# Fitting a nanobody to the side of acylphosphatase

The surface of acylphosphatase covered by this nanobody consists of one face of a helix and the strands beside it. It mixes charged side chains with hydrophobic ones and offers exposed backbone for hydrogen bonding.

Target sequence: MKKRLEAKVYGRVQVVMFRDFTQRNARKLGLTGFARNETDGTVWVVAEGEEEKLKLLLAKLNRGPMFARVEEVEIEWKEPSGKFRDFAIEYAN

Starting nanobody: QLQLVESGGGLVQAGGSMRLSCAASRNFTFIVVGWHRQAPGKQRELVAKIVHGELIYADSVKGRFTISRDNTKNTVYLQMNSLKVEDTAVYYCAAISIRHLKRYWGQGTQVTVSS

This is the structural model for those sequences.
């Protein structure tokens, strides 16, 4: 069943290649969406795809890449928009 | 309706040991489960967590604290050794359930380390 995961990742998660880590894992899992650094120091992740693959991505987000320290991941589940064709790195203005 | 209930907190002398328990009200499998703490005037911080069997510790507690779980009792433990006054905080159990895909927090248990 297709779902949408929205996640806000807290911790030492910027400047540690977190978005690249997320993109690589999401693409491997066949998920679409994006990851974006936020001005408050968090990483915002939107991912859509099969629920079981989203669960695997969520575990990866809670681990983070080698130099990250993930303190907390806030999550929300929503209906998928279906508008994403790949998993991108987005930039806040 | 999953509930996480912490127990085992209290007063302990510096250098001492204490074990915290976090019991889940139902038999759930977790994507992540662990402990956070919040000292007065500070932000809540990760202490230790289990993610797909991998144990992850904050640097400040490495070598002194051990996280473990007993799946038969739906319980996660935090063994705290060589306690320091700086470890004084409210300790919270937290988890993300694989079935409900939702984050749960316990009510917290006070740990006070006296010198």
């Amino acid at each position: 069943m297709k779902k949408r995961l929205e996640a806000k990742v807290y911790g030492r998660v910027q400047v540690v290649m977190f978005r690249d880590f997320t993109q690589r894992n999401a693409r491997k899992l066949g998920l679409t969406g994006f990851a974006r650094n936020e001005t408050d120091g968090t990483v915002w992740v939107v991912a859509e795809g099969e629920e079981e693959k989203l669960k695997l991505l969520l575990a990866k987000l809670n681990r983070g890449p080698m130099f990250a320290r993930v303190e907390e991941v806030e999550i929300e589940w929503k209906e998928p928009s279906g508008k994403f064709r790949d998993f991108a790195i987005e930039y806040a203005n | 309706q999953l509930q996480l209930v912490e127990s085992g907190g209290g007063l302990v002398q510096a250098g001492g040991s204490m074990r915290l328990s976090c019991a889940a009200s139902r038999n759930f499998t977790f994507i992540v489960v662990g402990w956070h703490r919040q000292a007065p005037g500070k932000q809540r911080e990760l202490v230790a967590k289990i993610v797909h069997g991998e144990l992850i510790y904050a640097d400040s507690v490495k070598g002194r604290f051990t996280i473990s779980r007993d799946n038969t009792k739906n319980t996660v433990y935090l063994q705290m050794n060589s306690l320091k006054v700086e470890d004084t905080a409210v300790y919270y159990c937290a988890a993300i359930s694989i079935r409900h895909l939702k984050r749960y927090w316990g009510q917290g248990t006070q740990v006070t380390v006296s010198s």

The nanobody's CDR1 and CDR2 loops lie against the target helix, its framework meets the strand around target E71, and CDR3 reaches both helix and strand. Residues are numbered sequentially along each chain, not by an antibody scheme.

Every structure here, and every gain, loss or neutral effect, is a computational estimate rather than a measurement. Each variant adds one mutation to the parent, the best design so far, and is compared with it.

## 1. R103H

Q: Binder R103, in CDR3, hydrogen bonds to the backbone of target V73. What happens with histidine in its place?

A: The variant is predicted to bind worse, and the parent stays. No reliable pose emerges, so any reason is tentative, but the shorter histidine may fail to reach that backbone while still needing room for its ring.

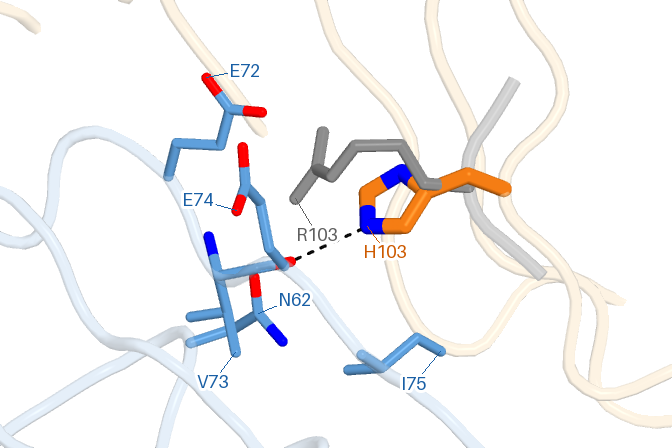
R103H near target N62 and E72 to I75, with the old side chain gray, the new one orange and target residues blue. Each close-up shows one of several predicted models, with close polar atoms joined by dashes; a bond that most other predictions lack is treated as absent in the text.

## 2. R103F

Q: How does the design fare if the same arginine, with its bond to target V73, becomes phenylalanine?

A: It comes out far behind in the prediction, with no dependable pose. Phenylalanine's side chain cannot form that hydrogen bond, and a bulky nonpolar ring may be a poor neighbor for exposed backbone.

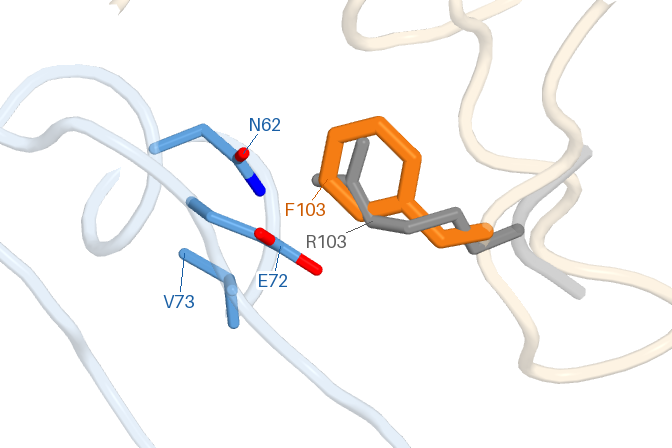
R103F overlaid on the parent's pose, with target N62, E72 and V73.

## 3. L101D

Q: Binder L101, also in CDR3, rests against target E51, K55 and W77 and makes a backbone hydrogen bond to W77. What does aspartate do here?

A: The predicted effect is strongly negative, and the nanobody's placement becomes uncertain. Aspartate probably gives up hydrophobic contact with the tryptophan while bringing a negative charge close to target E51.

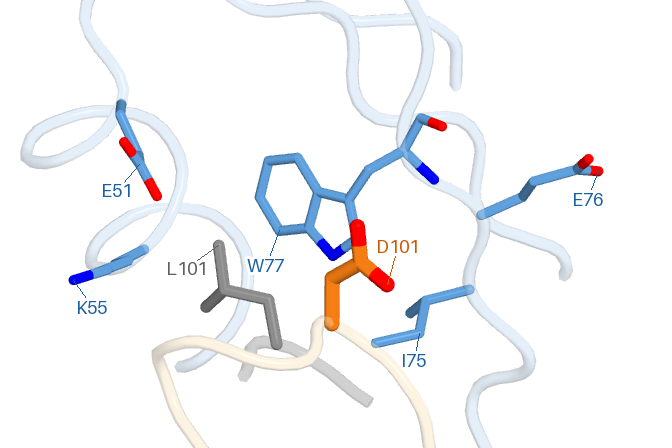
L101D overlaid on the parent's pose, with target E51, K55, I75, E76 and W77.

## 4. V51Y

Q: In CDR2, binder V51 sits against A59 and N62 of the target helix. What follows from changing it to tyrosine?

A: The calculation strongly disfavors the mutation and settles on no clear pose. Valine lies close to the helix, so there may be too little space for a large ring.

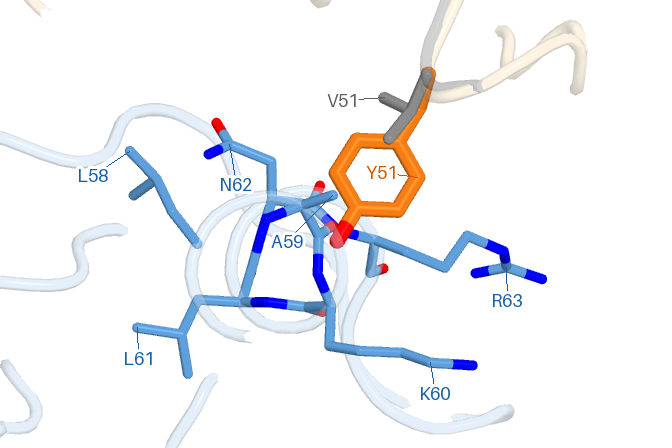
V51Y overlaid on the parent's pose, beside target L58 to R63.

## 5. K102Q

Q: Binder K102, in CDR3, only grazes target I75. What is the effect of a neutral glutamine?

A: This variant is predicted to bind worse, and its pose is unreliable. Such a faint original contact does not explain the result.

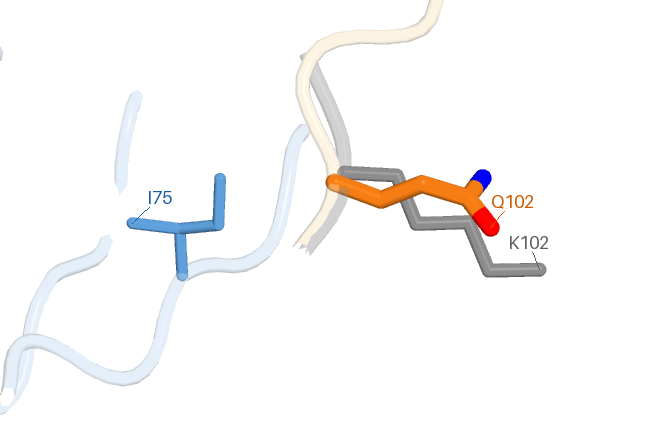
K102Q beside target I75.

## 6. L101W

Q: Binder L101 lies among target E51, K55 and W77. How does the larger, aromatic tryptophan compare?

A: The mutation is predicted to be very harmful. Its contacts cannot be assigned with confidence, but the double ring may be too large for the site, which suggests that hydrophobic character alone is not enough.

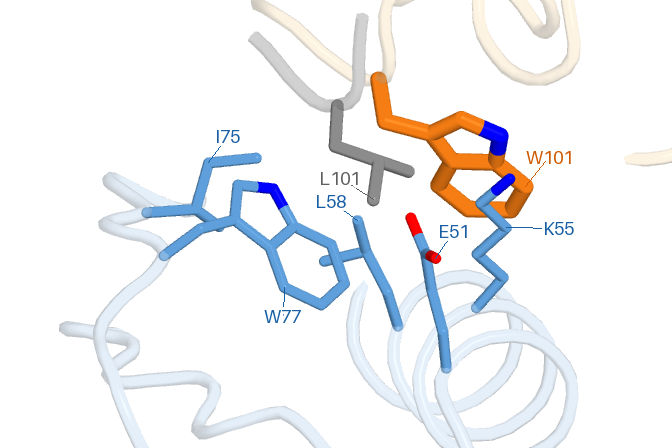
L101W among target E51, K55, L58, I75 and W77.

## 7. R103G

Q: What if glycine removes the binder's R103 side chain, which reaches the backbone of target V73?

A: The variant falls far behind in the prediction and has no trustworthy pose. Beyond the lost contact, glycine adds backbone flexibility, which might unsettle CDR3.

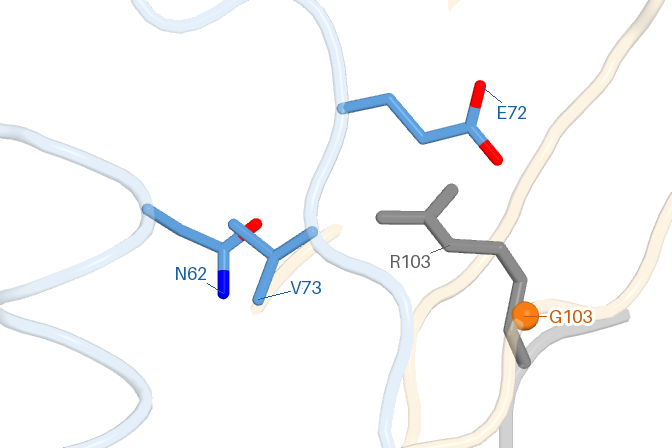
R103G overlaid on the parent's pose, with target N62, E72 and V73.

## 8. I56Y

Q: Binder I56, in CDR2, leans on target R63. How does tyrosine do against that arginine?

A: Predicted binding is much worse, so the starting design remains the parent. Aromatic rings can stack on arginine, but no convincing pose appears here. The compact, branched isoleucine may simply fit the space better.

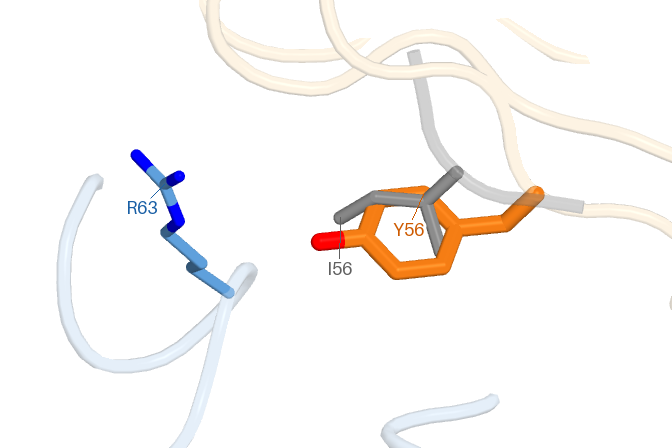
I56Y beside target R63.

## 9. I98Y

Q: Binder I98, in CDR3, lies against target K55 and makes a backbone hydrogen bond to it. How does tyrosine do against that lysine?

A: The variant is predicted to bind better and becomes the parent. Y98 keeps both contacts with target K55. Its ring may offer the lysine's long side chain a broader surface, though the unchanged contacts leave the reason open.

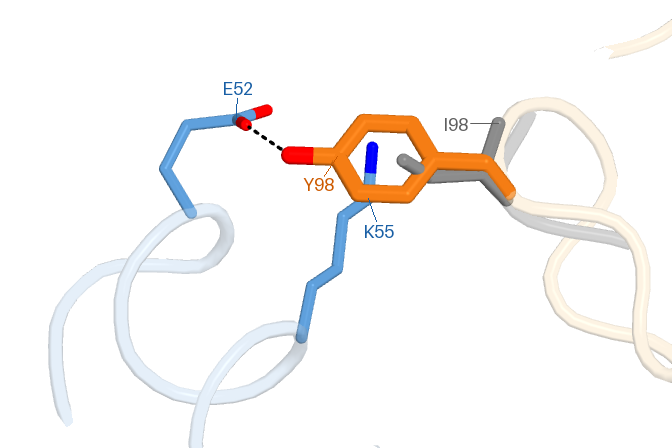
I98Y with target E52 and K55.

## 10. R103S

Q: In the parent carrying Y98, binder R103 rests against target E72. What happens when it becomes serine?

A: The predicted effect is positive, and R103S is carried forward. S103 has no lasting contact with the target, so contacts do not explain the gain. A small polar residue might suit the loop by avoiding both the bulk of a ring and the flexibility of glycine. However, histidine, phenylalanine and glycine are tested without Y98, so the comparison is imperfect.

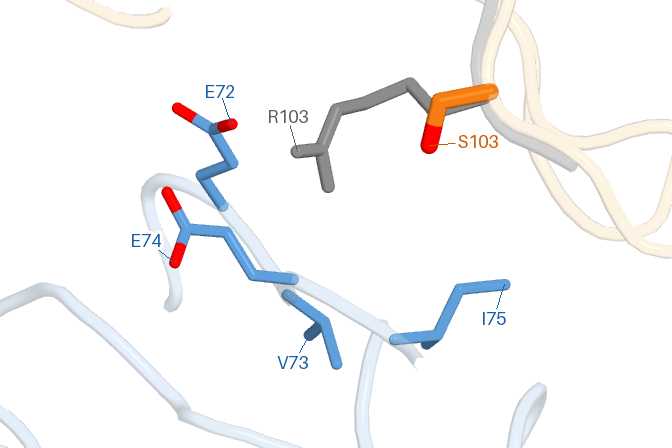
R103S near target E72, V73, E74 and I75.

## 11. L101F

Q: Binder L101 still touches target E51, K55 and W77, with its backbone bonded to W77. What does phenylalanine change?

A: It comes out behind in the prediction, and leucine stays. F101 touches the same three residues, but the backbone hydrogen bond is gone. The ring probably nudges the loop out of position, in keeping with the larger penalty for tryptophan.

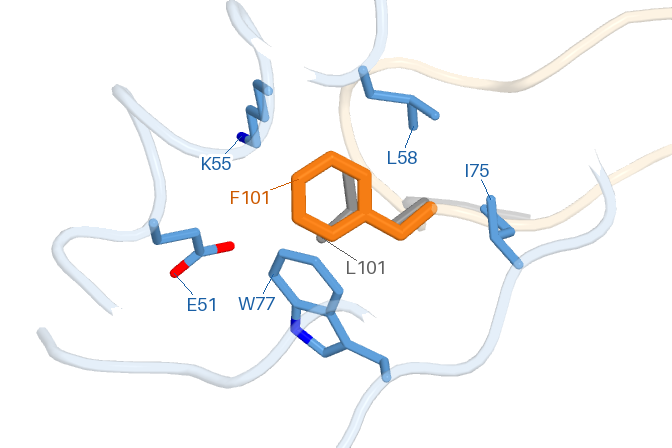
L101F among target E51, K55, L58, I75 and W77.

## 12. V51E

Q: Binder V51 contacts target A59 and N62, near the positively charged K60 and R63. How does glutamate fare at this position?

A: It is heavily disfavored by the calculation, which yields no reliable pose. A charged group pressed against the helix would probably lose its surrounding water without reaching a partner.

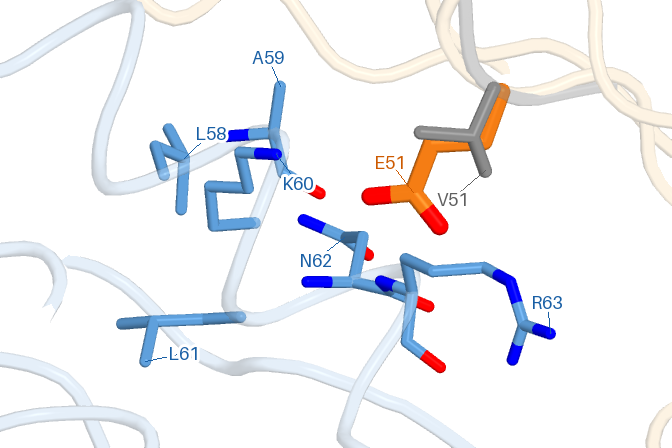
V51E overlaid on the parent's pose, beside target L58 to R63.

## 13. H52E

Q: The next CDR2 residue, binder H52, touches target A59. How does glutamate fare here?

A: This variant comes out ahead in the prediction and becomes the parent. Binder E52 keeps the A59 contact, lies against target K60 and forms a salt bridge with it. Binder V51 also gains contact with target R63. The charge pair is the likely source of the benefit, perhaps helped by closer seating of the loop.

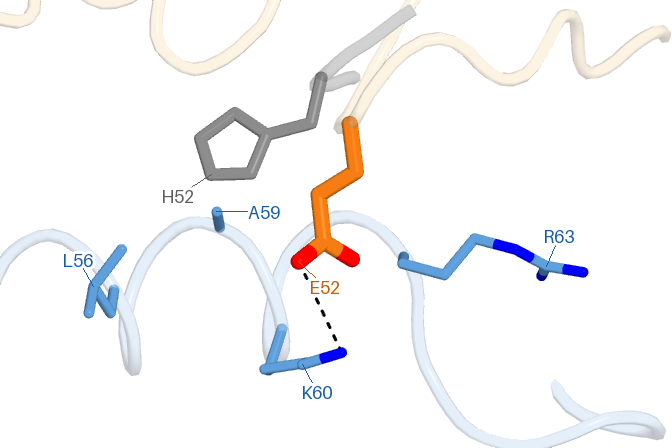
H52E with target L56, A59, K60 and R63.

## 14. H100D

Q: Binder H100, in CDR3, has no consistent contact with the target. What does aspartate do in its place?

A: The mutation is predicted to be harmless but brings no clear gain, so the parent is kept. D100 also lacks a steady partner, which probably explains why the added charge matters little.

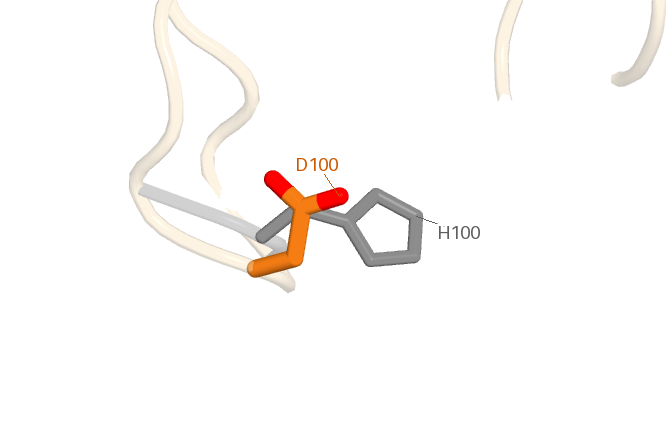
H100D, with no target residue close enough to be drawn.

## 15. E52F

Q: Binder E52 touches target A59 and K60 and forms a salt bridge with the lysine. What if it becomes phenylalanine?

A: The predicted effect is negative, and glutamate stays. F52 touches only A59, and binder V51 loses its contact with target R63. This reverses the contact changes seen with H52E and supports the idea that the charge pair helps seat CDR2.

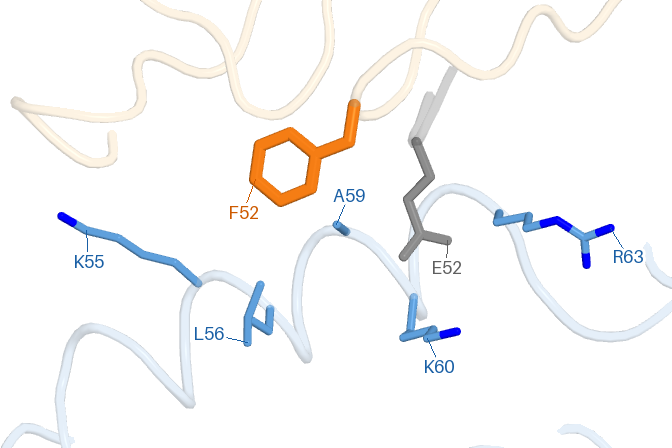
Binder mutation E52F with target K55, L56, A59, K60 and R63.

## 16. R99E

Q: Binder R99, in CDR3, makes no persistent target contact. What comes of reversing its charge with glutamate?

A: Predicted binding is about the same, and the parent is unchanged. E99 finds no stable partner either, so this side chain probably contributes little to the interface.

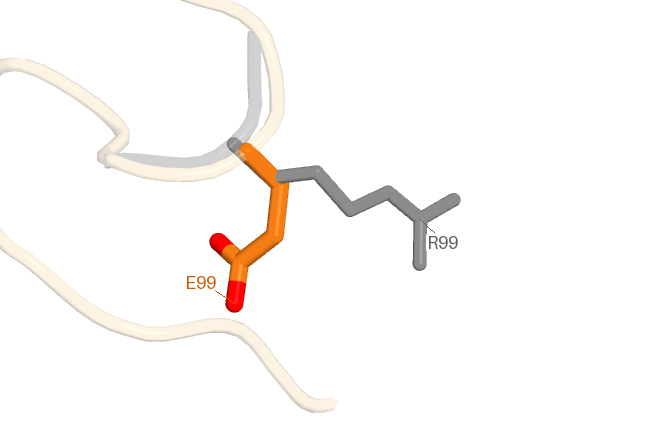
R99E, with no target residue near enough to show.

## 17. V51G

Q: Binder V51 now touches target A59, N62 and R63. What happens when it shrinks to glycine?

A: The variant is predicted to bind much worse, and valine is retained. The pose is uncertain, but glycine would be expected to leave a gap against the helix and loosen the loop. Together with tyrosine and glutamate, it points to a need for a small hydrophobic side chain.

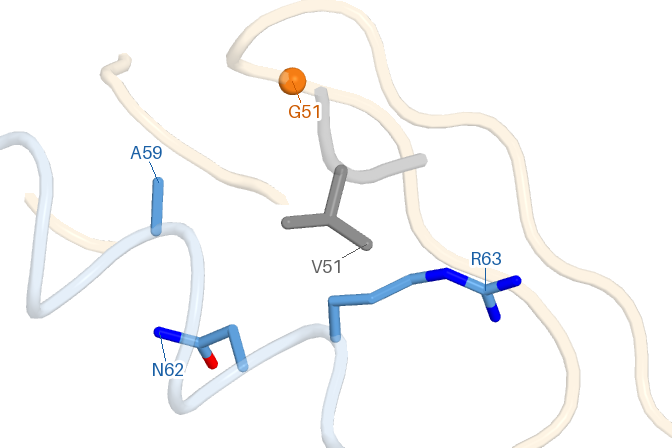
V51G with target A59, N62 and R63.

## The overall best design

The best design carries I98Y, R103S and H52E, and is predicted to bind far better than the starting nanobody.

Final sequence: QLQLVESGGGLVQAGGSMRLSCAASRNFTFIVVGWHRQAPGKQRELVAKIVEGELIYADSVKGRFTISRDNTKNTVYLQMNSLKVEDTAVYYCAAISYRHLKSYWGQGTQVTVSS

Its interface is modelled with confidence. In this complex, binder Y98 also hydrogen bonds to target E52, and binder I96 rests against target I75.

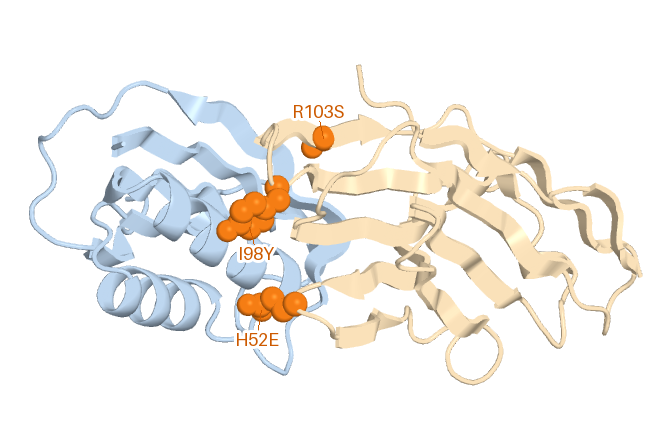
The whole final complex, with the target pale blue, the binder pale orange and the side chains that differ from the start as orange spheres.

## What this target wants from a binder

Along the target helix, the predictions favor compact hydrophobic side chains flanked by acidic ones. Binder V51 fits against target A59, N62 and R63, and binder I56 against R63, while binder E52 and E54 pair with target K60 and R63 respectively. Placement matters, since glutamate is favored at binder position 52 and strongly disfavored at 51.

In CDR3, the predictions favor tyrosine at 98 against target K55, and leucine at 101, where it fits beside target W77 and preserves the backbone hydrogen bond. Serine is preferred at 103, at least alongside Y98, and lysine is preferred to glutamine at 102 for unclear reasons. Binder positions 99 and 100 each tolerate an acidic residue.

Other modelled contacts are present in both the starting and final designs, though no variant tests them. Binder I31, V32 and K49 meet the helix, and framework residues H36, R44 and L46 hold target E71 and E72.

The predictions argue against tyrosine at binder positions 51 and 56, aromatic rings at 101 and 103, negative charge at 51 and 101, and glycine at 51 and 103.